# Side-chain replacements in a minibinder against Ruegeria FliJ

A tryptophan, one helical turn from a second, marks a largely helical site on the flagellar protein FliJ from Ruegeria. The design directed at this site is a 64-residue minibinder. All structures and binding outcomes here are computed rather than measured.

Target sequence: MRFTGLADLKRLSDAAFQKEQQTLRPYIEAEAEILQKLSRLDAQLQQTRQNSGQADGYQVTGTDVLWRGWEEATRRKLNTDLARVRAQKLTKMQALRKAFGRKQALGQLLEEQQKARRDMLMKKRSRQ

Starting binder: MDERTIRGLANFFKTVKSIGDEDEVEFARDKLKDRSESYKRLALEAAKRAGNDDVVRVLEELLA

Folding the sequences together gives this model.
Amino acid sequence: MRFTGLADLKRLSDAAFQKEQQTLRPYIEAEAEILQKLSRLDAQLQQTRQNSGQADGYQVTGTDVLWRGWEEATRRKLNTDLARVRAQKLTKMQALRKAFGRKQALGQLLEEQQKARRDMLMKKRSRQ
Amino acid sequence: MDERTIRGLANFFKTVKSIGDEDEVEFARDKLKDRSESYKRLALEAAKRAGNDDVVRVLEELLA
């Protein structure tokens, strides 16, 4: 085993973990944005149902049909986008998990190497 | 009666603007182009109240 290889691998694993964290963030933010839009759409639908239950000019003028068409199309698009973002997020979370595992494993190996070196130096001093 | 229609349309146009759908202008054009002139005028008032300038422009083109 090369003496600089383990320390270099540890540094690379730390960088890889940090990169995967940065790569995941946009997907978390995109998911939150889509969920917020769906929440606003749901709130508006509840308000519209309350208004239309009073049988007003809303239905006579065809405004409820305009609403229904737009809402259905918009909800379909948002749900499709959400599913795509969640699939991408899942893939990035799996990559992050693997990078973390490699980082922890290399950290343990480096610590064991350092302890063995200290123990060898202590034995050398005690013979003198 | 007209005020209830204007309020309903204004609420709709405000919601459309707040969600920021890329297709909102084309959807509005498709649904409004064949409506009566009096309905389009009510919708124009509503779009102005809602501050939805994109829909205002669509309705001004349709009423021209």

Initially, binder F12, T15, V16, I19 and F27 surround that tryptophan, target W70, and F12 and T15 also reach its neighbour, W67. Toward one end of the site, binder R4 forms a salt bridge with target D56. Replacements are always in the binder, and each mutant is built from and compared with the reference, the best design up to that point.

## Mutant 1

Against the target, the M1E/D21S/F27L form is predicted to perform on a par with the reference, which is retained. Binder M1 and D21 only graze the target, while F27 lies against target G69 and W70. The mutant cannot be placed reliably, so whether leucine substitutes for the ring is unknown.

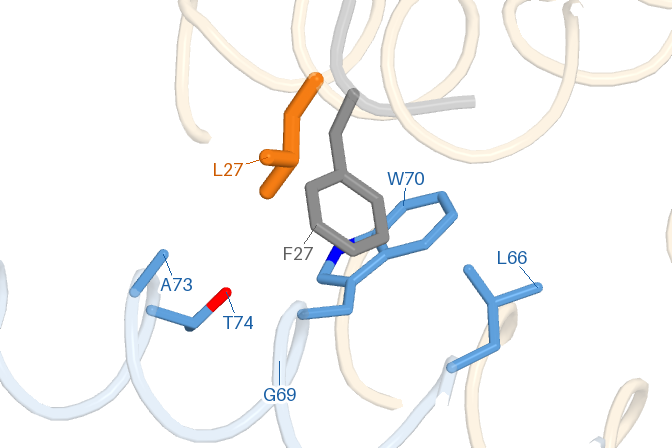
F27L near target G69 and W70, with the old side chain in gray, the new one in orange and target residues in blue. Throughout, dashed lines are the polar contacts of just the one model drawn; the description keeps to bonds found in a majority of the models.

## Mutant 2

G8R/F12V/F27Q yields a binder expected to grip about as firmly as the reference, and it is not adopted. It removes two aromatic rings that contact target W70. The mutant's pose is uncertain, and the old contacts do not explain this tolerance.

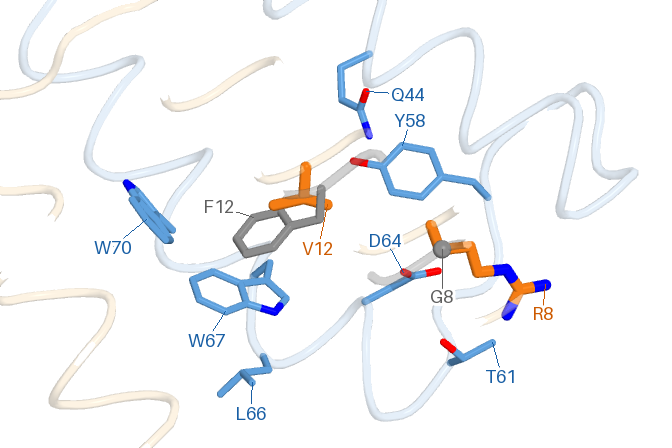
F12V and G8R with target Y58, L66, W67 and W70.

## Mutant 3

Per the model, G8F/F12Y/I19S/D21P probably impairs recognition, and the reference stands. Binder I19 rests on target L41 and W70, a nonpolar surface that serine would cover poorly. This is only one possible cause, since the mutant has no dependable pose.

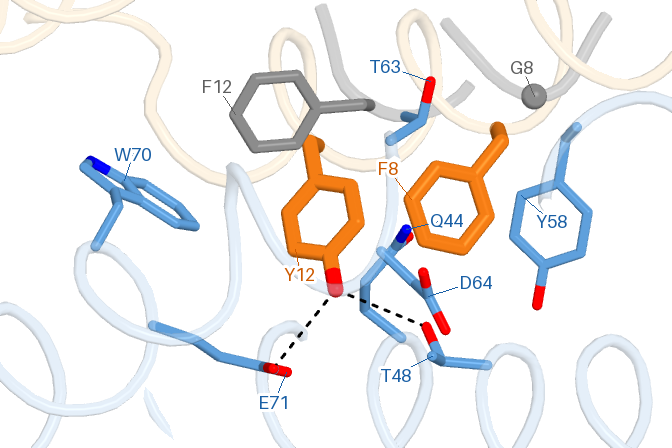
F12Y and G8F with target Y58, T63 and W70.

## Mutant 4

The F12W/T15Y/S18E/D21I mutant probably binds more loosely in the model and is set aside. Binder F12 and T15 already touch both target tryptophans, and T15 hydrogen-bonds to target Q44. Larger rings may crowd this region, although the new arrangement is unresolved.

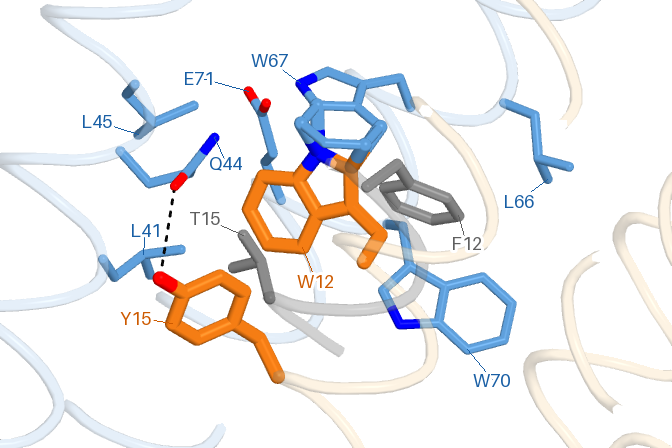
F12W and T15Y with target Q44, W67 and W70.

## Mutant 5

The R4W/T5E/L9F/Y39L form is predicted to perform worse than the reference and is dropped. It removes the charge that pairs with target D56 and the hydroxyl that bonds to target T63. With no trustworthy pose, it is unclear whether anything compensates.

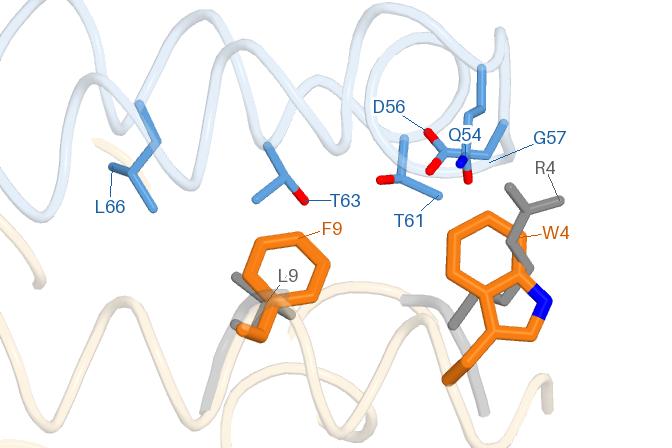
R4W and L9F near target D56, T61 and T63, with the mutant overlaid on the earlier design's pose.

## Mutant 6

G8H/F12L/V16M/I19V yields a binder predicted to grip more firmly, and it becomes the reference. Binder H8 packs against target T63, which glycine only brushed. L12 keeps both target tryptophans but gives up L66, M16 adds W67 to its W70 contact, and V19 holds L41 while exchanging W70 for K37.

The binder also shifts, allowing its D21 to pair with target K77. Flexible aliphatic side chains may fit well around the flat tryptophan rings, but no replacement can be credited alone.

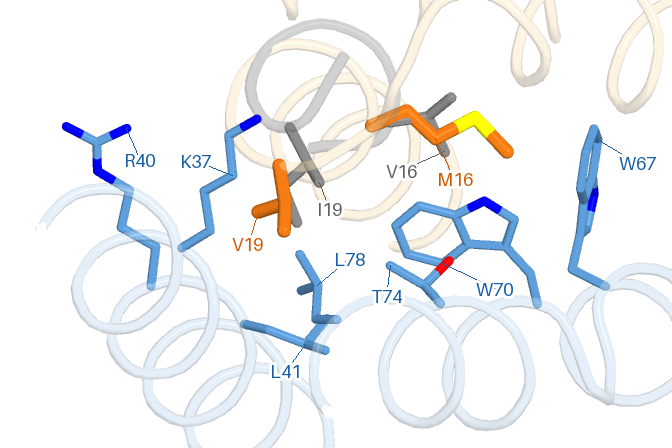
I19V and V16M with target K37, L41, W67 and W70.

## Mutant 7

According to the model, F27V/A28G/R35W/Y39F probably weakens recognition, so it is not kept. In the reference, binder F27 and A28 contact target W67, R35 contacts L66, and Y39 hydrogen-bonds to T63. Phenylalanine cannot make that bond, and glycine may destabilize the binder's second helix. The mutant's own contacts are undetermined.

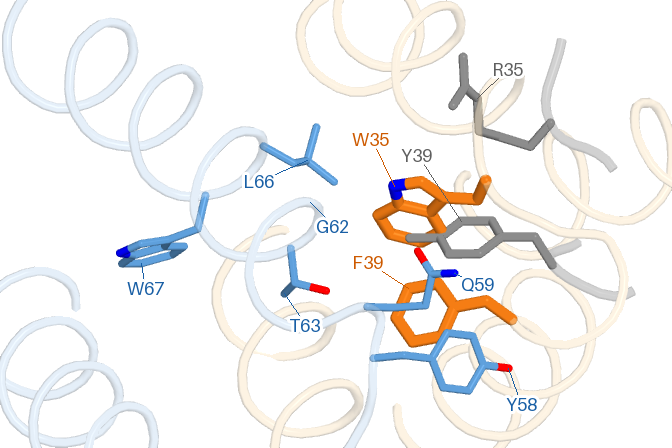
Y39F and R35W with target T63, L66 and W67.

## Mutant 8

L12V/V19E/A28E/K31S is predicted to bind far more loosely than the reference and is discarded. Carboxylates replace nonpolar groups that lie against target L41 and W67, where burying a charge would plausibly be costly. No reliable pose is available to test this inference.

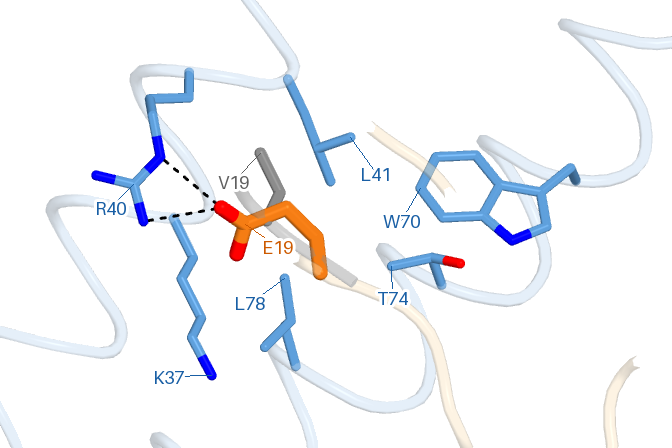
V19E with target K37, R40, L41 and W70.

## Mutant 9

Against the target, the N11S/T15N/F27W/Y39F form is expected to perform worse, leaving the reference unchanged. Binder N11 and T15 hydrogen-bond to target Q44, the former through a backbone contact, and F27 spans both target tryptophans. The Y39 hydroxyl is again removed, but the mutant's placement is too uncertain to locate the penalty.

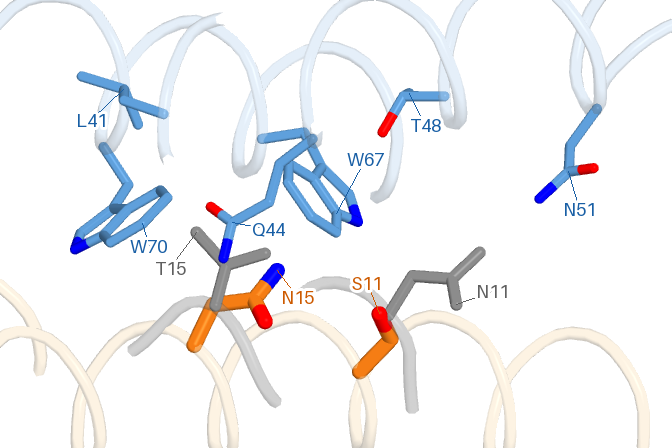
T15N and N11S with target Q44, W67 and W70.

## Mutant 10

T15A/D21V/D23I/E24N yields a binder predicted to grip far more firmly, and it becomes the reference. Binder A15 gives up the hydrogen bond to target Q44 but packs against Q44, W67 and W70. V21 trades the salt bridge with target K77 for packing on T74 and L78. I23 meets target A73 and K77, where aspartate had no stable partner, and N24 preserves a hydrogen bond to W70.

The pose moves, bringing binder R4 and T5 against target T61 and binder H8 against Y58. Three acidic groups disappear while nonpolar coverage extends, which may together account for the gain.

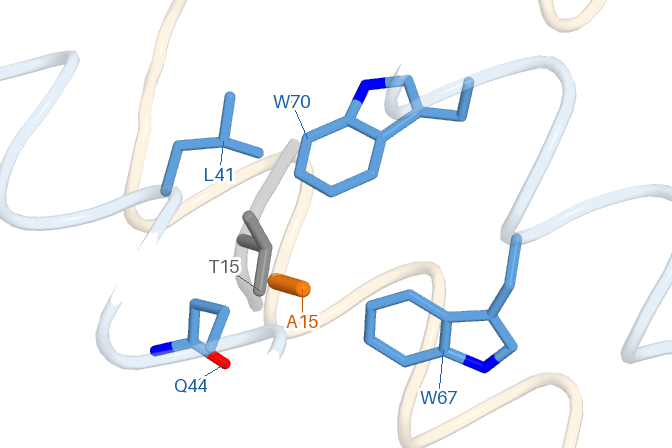
T15A with target L41, Q44, W67 and W70.

## Mutant 11

Per the model, R4L/S18A/I23T probably enhances recognition, and this mutant becomes the reference. Binder L4 packs against both target D56 and T61, whereas arginine had come to pack only against T61. A18 keeps the backbone hydrogen bond to target R40, and binder V19 adds another. T23 retains target K77 but releases A73. Better packing at position 4 and alanine's preference for helices are plausible contributors.

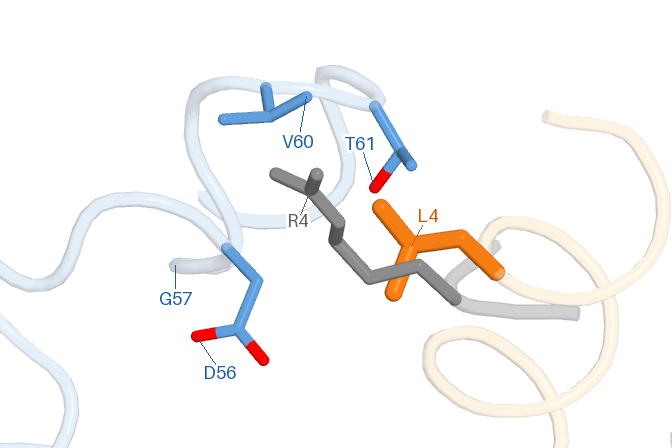
R4L with target D56, G57, V60 and T61.

## Mutant 12

The L4R/H8F/L12D mutant is computed to be far looser than the reference and is rejected. Binder H8 by now hydrogen-bonds to target T61 and the D56 backbone, which a phenyl ring cannot do. Aspartate also puts a charge where L12 meets target L66, W67 and W70. Both explanations are tentative because the model cannot settle on a pose.

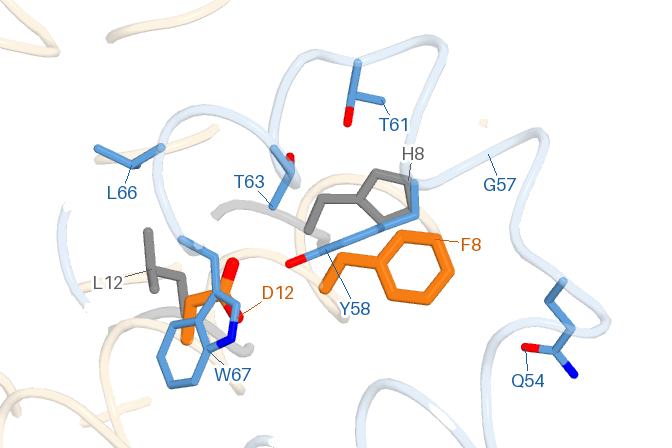
H8F and L12D with target Y58, T61, L66 and W67.

## Mutant 13

The L4G/R7K/F27L form is predicted to perform far worse and is not carried forward. Binder G4 and K7 make no persistent contact, and L27 keeps target W70 but loses G69. As the pose shifts, the unchanged binder H8 loses its hydrogen bonds to target D56 and T61. This suggests that L4 helps hold the histidine in place.

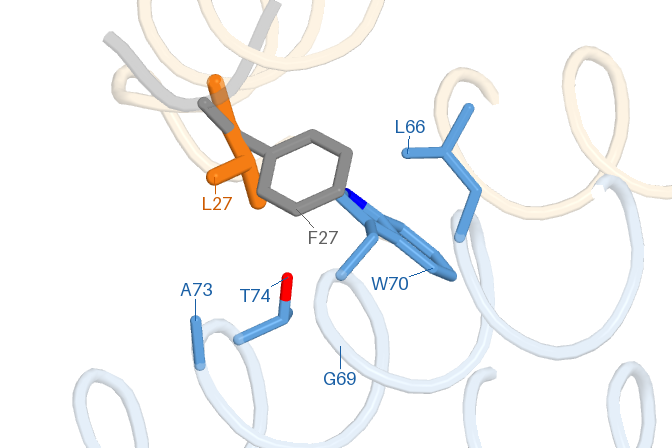
F27L with target L66, G69, W70 and A73.

## Mutant 14

N11E/A18G/E22Y/N24S yields a binder expected to grip less firmly, so the reference remains. Binder E11 reproduces asparagine's hydrogen bond and packing with target Y58. However, Y22 loses the salt bridge to target K77, while G18 and S24 lose hydrogen bonds to target R40 and W70, respectively. These polar losses offer the likeliest explanation.

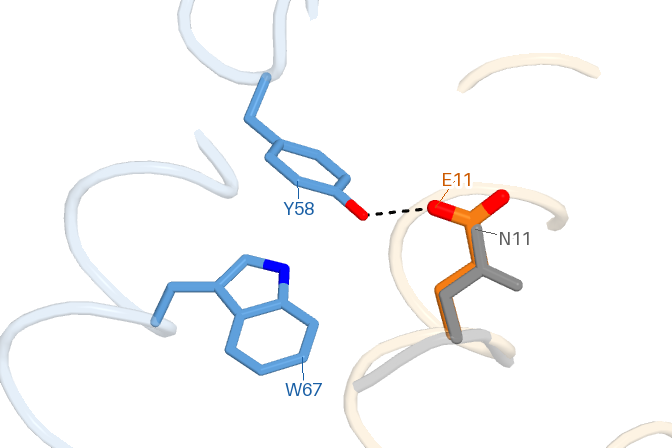
N11E with target Y58 and W67.

## Mutant 15

In the model, L9I/N11K/A15P/K31S probably impairs recognition severely, and it is not retained. Binder I9 remains peripheral, K11 loses the hydrogen bond to target Y58, and S31 scarcely reaches target L66. P15 keeps alanine's partners, yet binder A18 and V19 lose their backbone bonds to target R40. Proline lacks a backbone NH and may distort the helix leading to them.

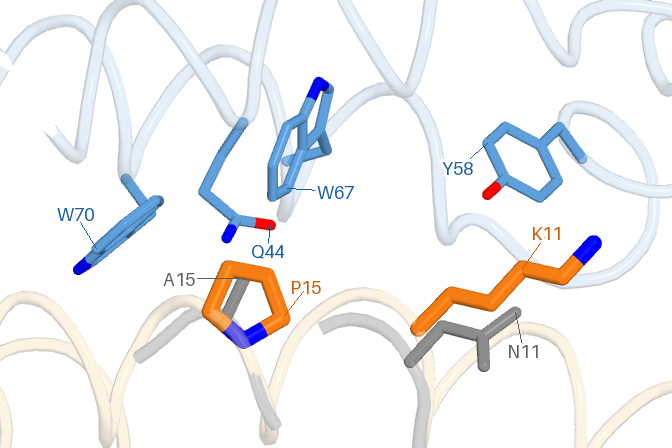
A15P and N11K with target Q44, Y58, W67 and W70.

## Mutant 16

L4N/A15T/F27W is predicted to bind far more loosely than the reference and is dropped. Binder N4 has no lasting partner and T15 loses target W67, although W27 adds target L66. Binder H8 again loses its bonds to target D56 and T61, consistent with a supporting role for L4, though position 27 also changes in both cases.

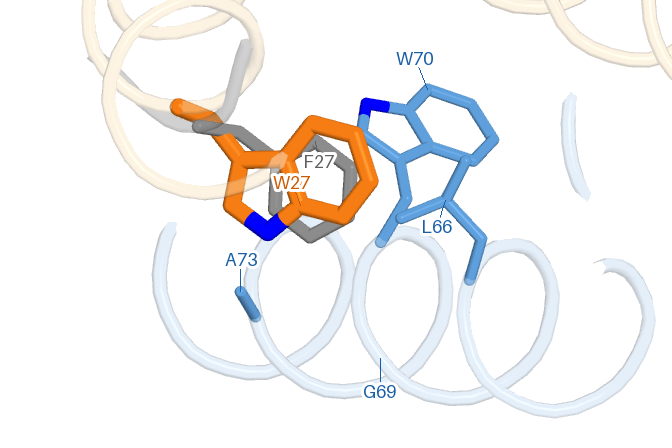
F27W with target L66, G69, W70 and A73.

## What the predictions favor

The best design is mutant 11, which also inherits the replacements of mutants 6 and 10, with position 23 ending as threonine. Its modelled interface is confident, and it is predicted to bind far better than the starting design.

Final binder: MDELTIRHLANLFKAMKAVGVETNVEFARDKLKDRSESYKRLALEAAKRAGNDDVVRVLEELLA

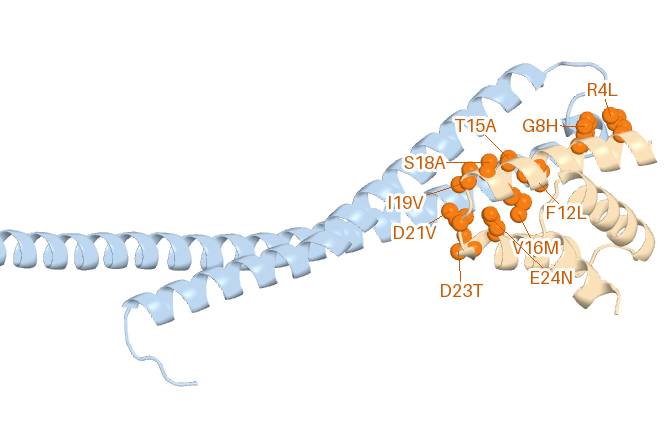
The complete final complex, with the target in pale blue, the binder in pale orange and side chains that differ from the start as orange spheres.

Because replacements are always tested in groups, preferences at individual positions are inferences. Around target W67 and W70, the predictions favor a nonpolar face: leucine at binder position 12, a small alanine at 15, methionine at 16 and valine at 19. Binder F27 covers target G69 and W70, although it appears replaceable in the starting design.

At one end of the interface, the favored pair is binder L4 and H8, with leucine packing against target D56 and T61 and histidine hydrogen-bonding to both. At the other, binder V21 covers target T74 and L78. Polar groups are favored where they have partners: binder N11 with target Y58, E22 with K77 and N24 with W70, together with backbone bonds from binder positions 18 to 20 to target R40 and K37.

The predictions argue against acidic residues at binder positions 12 and 19, large rings or proline at 15, and glycine or asparagine at 4. They also disfavor combinations that cost H8 its hydrogen bonds.